# Mutations in a minibinder against a DUF4783 domain-containing protein

The target is a DUF4783 domain-containing protein from Catalimonadaceae.

Target sequence (possibly a single domain): MIYLCRKVLLGLIISSLLGGIQPLQAQADVINNVRDALKSGSSRELSKYLNNTVEISINGEEASYSRNQAEFVLKDFFSKYPPQDFRYVHQGSSKEGLKYTVGTFVHDRGEFRVFMLIKQFGGSYLVDKINFTRE

Starting binder: SLLQLFERMVQVIKENNLSPESAEMAFEQFLFKVRIAMRKKFEESGKETEAEYKKRLRKELREFRIKFAKEYKEIYGEEYEVQ

Backbone model:
Amino acid sequence: MIYLCRKVLLGLIISSLLGGIQPLQAQADVINNVRDALKSGSSRELSKYLNNTVEISINGEEASYSRNQAEFVLKDFFSKYPPQDFRYVHQGSSKEGLKYTVGTFVHDRGEFRVFMLIKQFGGSYLVDKINFTRE
Amino acid sequence: SLLQLFERMVQVIKENNLSPESAEMAFEQFLFKVRIAMRKKFEESGKETEAEYKKRLRKELREFRIKFAKEYKEIYGEEYEVQ
């Protein structure tokens, strides 16, 4: 009897622990993680949230990059403009499941206004477009 | 012209019955294009200081925000927050 009760109790504990498994990353988590990557100047961390093909525009010079190429482009950008801070100033979403953000990227000689377009691809939210424009 | 681009954006919003949130996203992308175009002209002319350019840019952005607020209210019957 105690043996059977312990097995049932252990099964309930395991089920309780498994029930605590966090869901797949939500839109808010991606937005927060992207902010932190921009704030730290980590192209590697930022690249985790990029679509397979992402559009990057820097002061109007726009091109499409693979995620790996984009990591390289962003590494160069952060090298030229090491971030002191990044904060969102505006964001919104559409009924079509699109999310956009507007933020301020602060570096030692000025600021960039940053626009991002975030789309849902399967069960994940990914950055589809980033625009950096000098303030 | 930037005004023509603005008017075309408004036409797309109306013709496709875009949601308020999608219209705001389109407008933010339009303002990005304004920044690029005005920076390019500032750099080509060489006749303004950075401070003079930024003052002129802020004025242009504000004027487009006011124009968009009028269109937004006409289309959705709601107030757009001018920034």

All structures and effects on binding described here are computed predictions, not measurements.

## Round 1: F32A+R35K

F32A+R35K removes an aromatic ring from binder helix 2 and exchanges one positive side chain for another. The starting design has no reliable placement on the target, so the contacts of its residues are unknown. The variant is inferior by the score. It is also unplaced, and the start remains the running best.

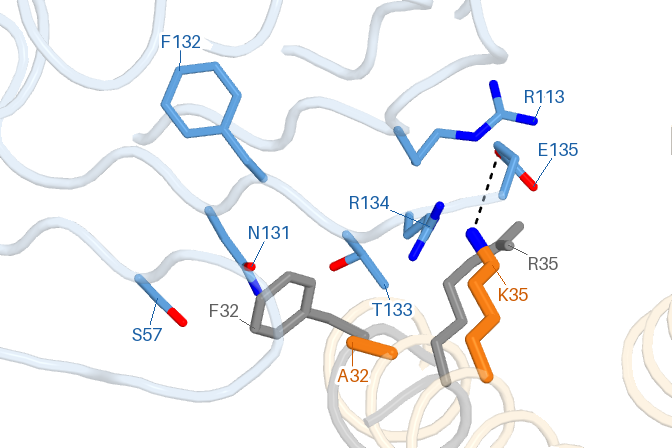
F32A+R35K is shown near target Arg113, Asn131, Thr133 and Glu135, with old side chains gray, new ones orange and target residues blue. Only one of the repeated predictions is pictured each time, with dashes for its possible hydrogen bonds; the discussion ignores those that don't recur across predictions.

## Round 2: R35L+R65E

Binder Arg35 in helix 2 becomes a hydrophobic leucine, and Arg65 in helix 3 becomes an acidic glutamate. Predicted binding is reduced, and the pair is dropped. The binder loses considerable positive charge, but no dependable contacts link that loss to the result.

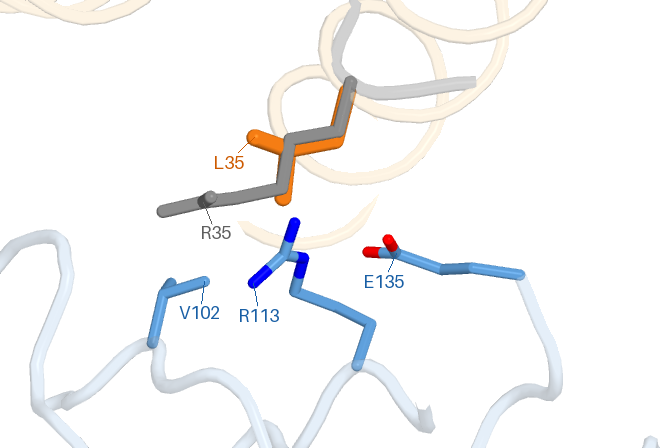
R35L is shown with target Val102, Arg113 and Glu135, the old binder overlaid on the new pose.

## Round 3: E28M+R65N

Two charges are removed, with methionine replacing binder Glu28 in helix 2 and asparagine replacing Arg65. The combination is computed to be unfavorable and is discarded. The binding mode stays uncertain, and the two effects cannot be separated.

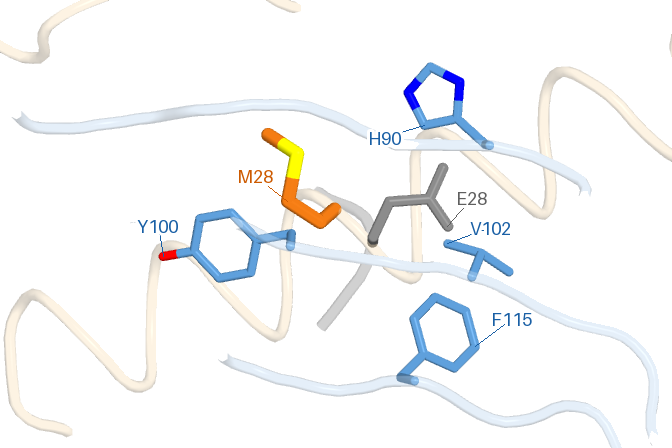
E28M appears beside target His90, Tyr100, Val102 and Phe115.

## Round 4: A37I

The small Ala37 of binder helix 2 becomes a bulkier, branched isoleucine. Predicted binding is essentially unchanged, so alanine stays. The added hydrophobic bulk does not by itself settle the binder on the target.

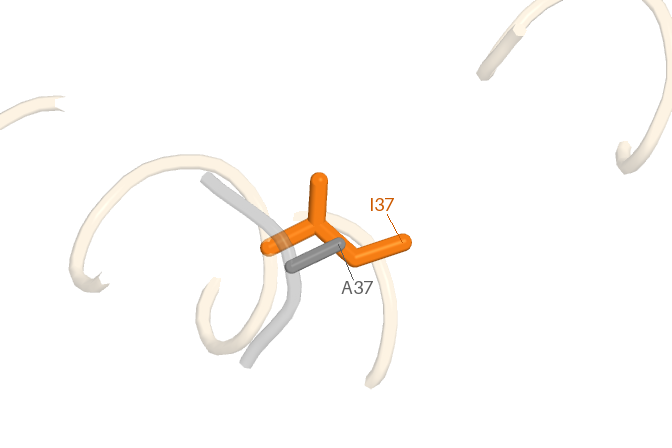
A37I is shown with no target residue near enough to draw.

## Round 5: E28A

E28A trims binder Glu28 to a methyl side chain. By the model, this variant is less likely to bind than the running best. Removing the acid alone therefore does not help, although the complex is too uncertain to show why.

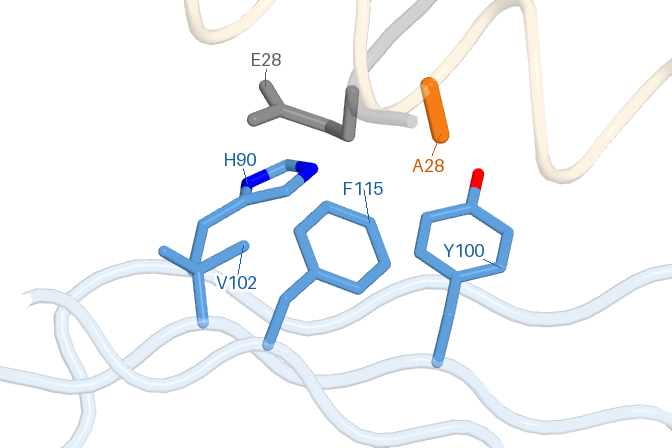
Target His90, Tyr100, Val102 and Phe115 are drawn around E28A.

## Round 6: R39D

A short, negative aspartate replaces the long, positive Arg39 in binder helix 2. The mutation is computed to be unfavorable and is not retained. Either charge or reach could matter, and no trustworthy contacts distinguish them.

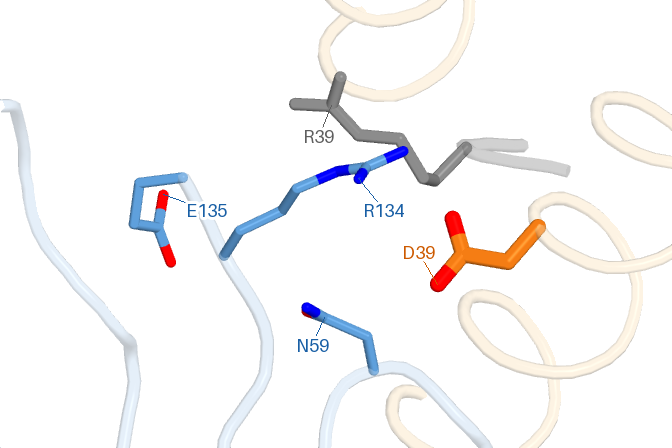
R39D is shown near target Asn59, Arg134 and Glu135.

## Round 7: M25W

Flexible Met25 in binder helix 2 gives way to a large, rigid tryptophan. Predicted binding is reduced, and methionine stays. The ring may be hard to accommodate, but the placement is too doubtful to confirm this.

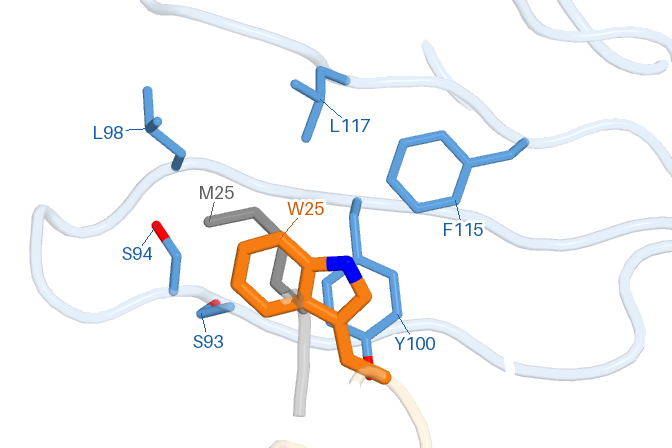
M25W appears with target Leu98, Tyr100, Phe115 and Leu117.

## Round 8: E21K+F32H

In binder helix 2, the charge of Glu21 is reversed and Phe32 becomes a smaller, more polar histidine. The score rates the pair inferior, leaving the start as the running best. No well-defined interface emerges to explain the loss.

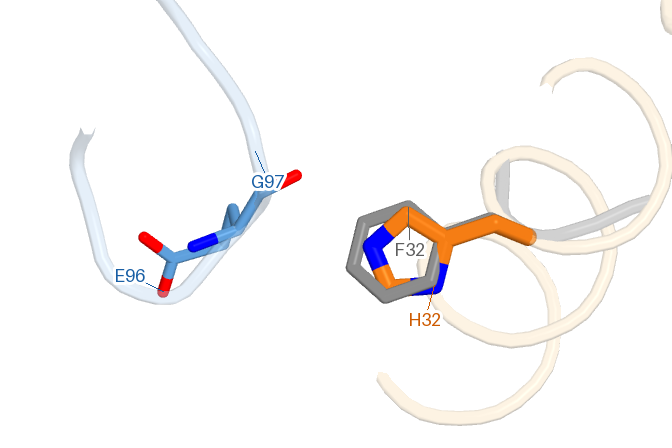
F32H is shown near target Glu96 and Gly97, the old binder overlaid on the new pose.

## Round 9: F32M+Y53F

Binder Phe32 becomes methionine, while Tyr53 in helix 3 loses its hydroxyl; neither original residue has established contacts. Predicted binding is greatly improved, and the variant becomes the running best.

The binder now adopts a definite position, with Met32 resting against target strand residues Arg113, Asn131 and Thr133. Binder Phe53 makes no consistent target contact. A flexible, nonpolar chain may fit among these target side chains better than a rigid ring, but Y53F could contribute through the binder's fold, so the gain belongs to the pair.

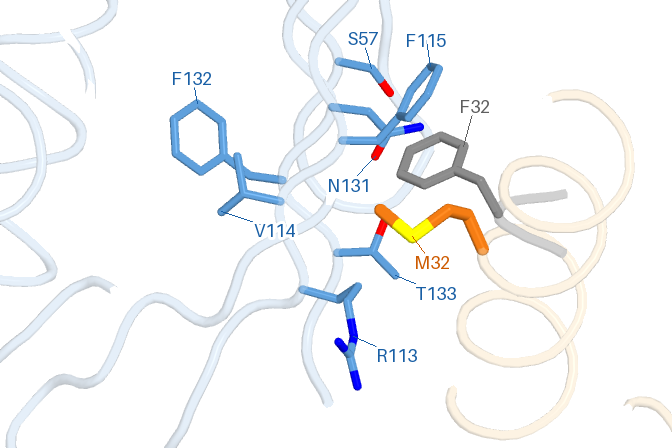
F32M is shown with target Arg113, Phe115, Asn131 and Thr133.

## Round 10: A37I

A37I returns on the F32M+Y53F background, where binder Ala37 has no persistent contact with the target. This time the variant is superior by the score and is carried forward.

Ile37 also lacks a stable target partner, so direct contacts do not explain the gain. It may improve packing within the binder. The contrast with round 4 suggests that such a change pays off only once an interface exists.

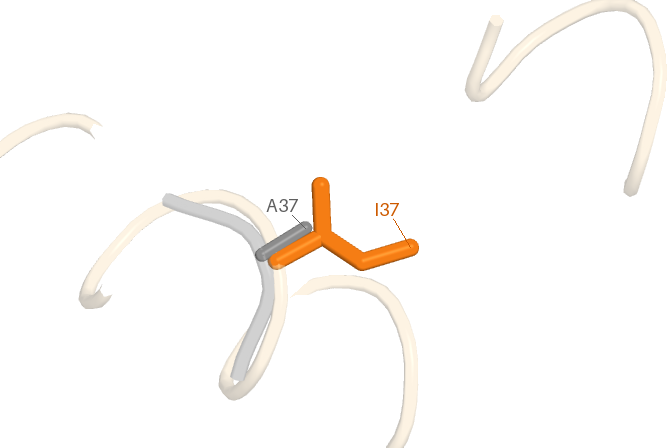
A37I is drawn without target residues, as none lies close enough.

## Round 11: E43Y

Tyrosine replaces Glu43 of binder helix 2, which forms a salt bridge with target Arg134. The model finds the variant about as likely to bind, and the running best keeps glutamate.

Tyr43 hydrogen-bonds to target Arg134, and binder Glu50 gains a salt bridge to the same arginine. Together they plausibly compensate for the lost ion pair.

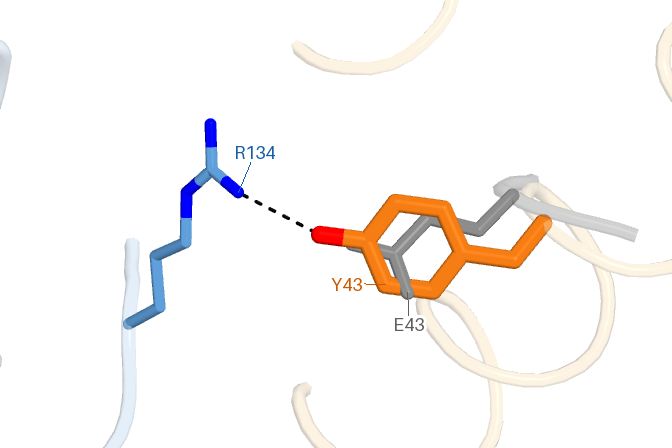
E43Y appears beside target Arg134.

## Round 12: M32Q

Binder Met32, which lies against target Arg113, Phe115 and Asn131 in the running best, becomes glutamine. Predicted binding is sharply reduced, and methionine is retained.

Gln32 still touches target Phe115 and Asn131 and adds a hydrogen bond to the latter, but loses Arg113. Because the two side chains are similar in length, the likely problem is polarity: the new bond may not repay the cost of stripping water from an amide.

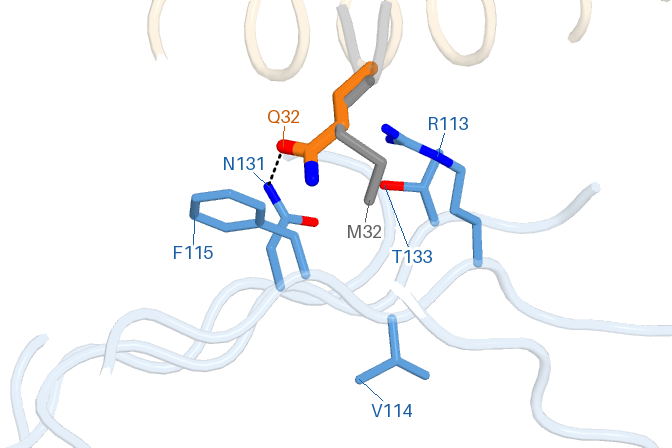
Target Arg113, Phe115, Asn131 and Thr133 are drawn around M32Q.

## Round 13: E28N

E28N shortens and neutralizes binder Glu28, which sits against Tyr100, Val102 and Phe115 on the target's strands. The mutation is computed to be strongly unfavorable and is rejected.

Asn28 keeps the contacts with target Tyr100 and Val102 but no longer reaches Phe115. Lost reach is a plausible cause, consistent with E28A, and asparagine also suits helices poorly. Length may not suffice, since the long methionine was unfavorable in round 3, albeit alongside R65N.

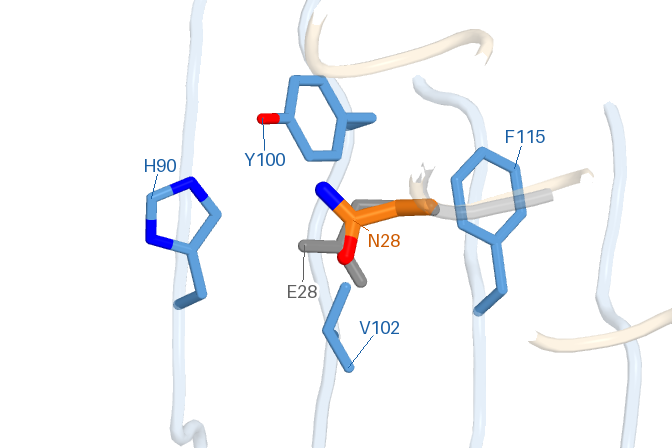
E28N is shown with target His90, Tyr100, Val102 and Phe115.

## Round 14: I36V

Valine replaces Ile36 in binder helix 2, where it meets target loop residues Asn59 and Gly60 and strand residue Thr133. The variant is more likely to bind, by the model, and becomes the running best.

Val36 touches the same residues, so a change of partners does not explain the gain. With one carbon fewer, it may let the helix sit more comfortably against the loop.

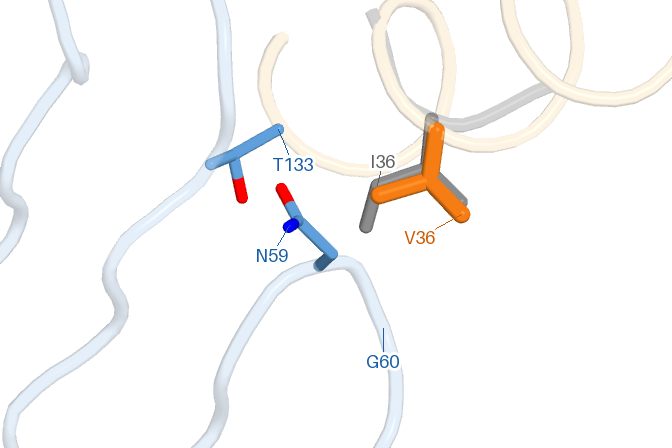
I36V appears next to target Asn59, Gly60 and Thr133.

## Round 15: Q83N

Q83N shortens the binder's C-terminal loop residue, Gln83, which touches and hydrogen-bonds to target His90. Predicted binding is about the same, and glutamine stays. Asn83 has no lasting target contact, which suggests that this terminal interaction contributes little.

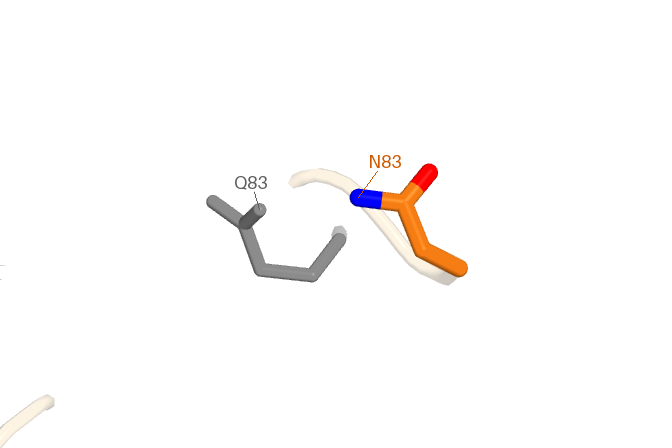
Q83N is shown with the old binder overlaid on the new pose and no target residue within drawing range.

## Round 16: M32N+V36A

Two binder side chains shrink together. Met32 contacts target Arg113, Phe115, Asn131 and Thr133, while Val36 contacts target Asn59, Gly60 and Thr133. By the score, the variant is far inferior to the running best.

The binder can no longer be placed reliably. Losing nonpolar surface on adjacent helical turns probably undermines the interface, although the effect of V36A alone is unknown.

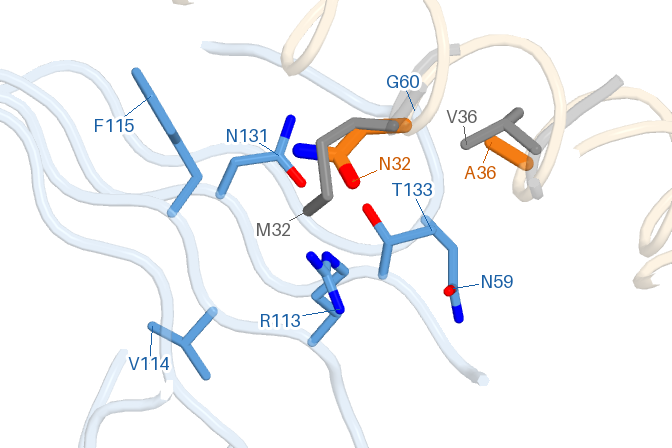
M32N+V36A is shown with target Asn59, Gly60, Arg113, Phe115, Asn131 and Thr133.

## Round 17: Q29E+M32E

Glutamate replaces both Gln29 and Met32 in binder helix 2. Gln29 leans on target Phe115 and hydrogen-bonds to target Lys129, while Met32 occupies the site just described. The pair is computed to be highly unfavorable and is not kept.

The binding mode again becomes uncertain. Although target Lys129 and Arg113 offer positive charges, the cost of partly burying carboxylates may outweigh any attraction. Neither mutation is tested alone.

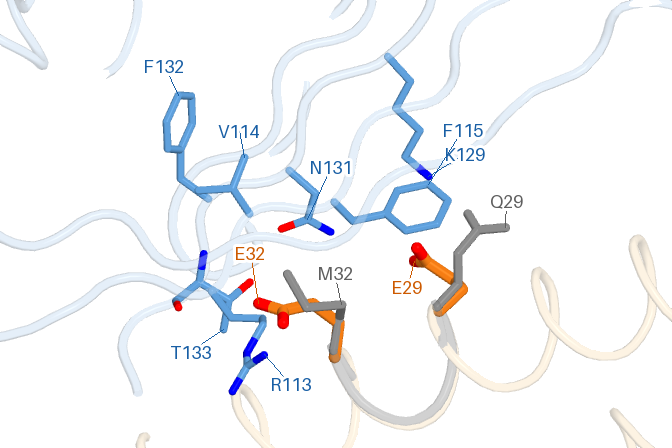
Q29E+M32E is overlaid on the earlier design's pose, with target Arg113, Phe115, Lys129 and Asn131.

## The resulting design: F32M+I36V+A37I+Y53F

The best design overall comes from round 14. Its predicted binding is greatly improved over the start, and its interface is modelled with confidence.

Final binder: SLLQLFERMVQVIKENNLSPESAEMAFEQFLMKVRVIMRKKFEESGKETEAEFKKRLRKELREFRIKFAKEYKEIYGEEYEVQ

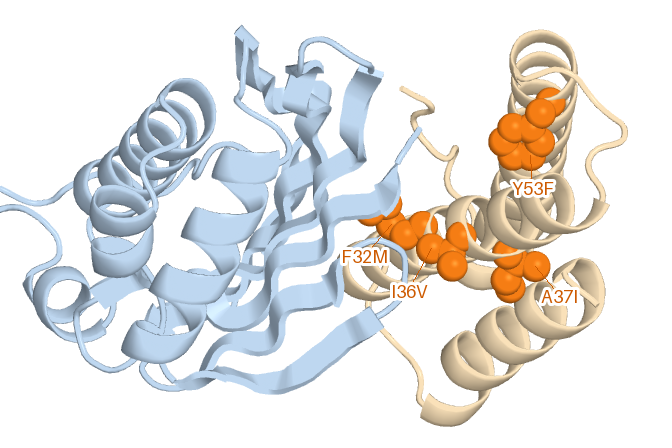
The final complex shows the target in pale blue and the binder in pale orange, with side chains that differ from the start as orange spheres.

## What this target wants from a binder

The predictions favor a helix laid against the target's strands, with binder Met25, Glu28, Gln29 and Met32 gathered around target Phe115. Position 32 does best with flexible, nonpolar methionine. Position 28 appears to need the reach of glutamate, and position 36 prefers valine to isoleucine beside the target's Asn59–Gly60 loop. Binder Met25 also covers target Leu98 and Tyr100, while Gln29 offers a neutral hydrogen-bonding group to target Lys129.

Farther along the helix, long polar side chains meet the end of the target chain. Binder Arg35 forms a salt bridge with target Glu135, and binder Arg39 hydrogen-bonds to that residue's backbone, although each also lies near a target arginine. At binder position 43, glutamate and tyrosine serve about equally as partners for target Arg134. Binder Ile37 seems to help indirectly, and the contact made by Gln83 looks dispensable.

The predictions argue against polar or charged residues at binder position 32, short side chains at 28, tryptophan at 25 and aspartate at 39. Around target Phe115, they favor preserving close side-chain packing over trading it for an extra hydrogen bond or a possible charge pair.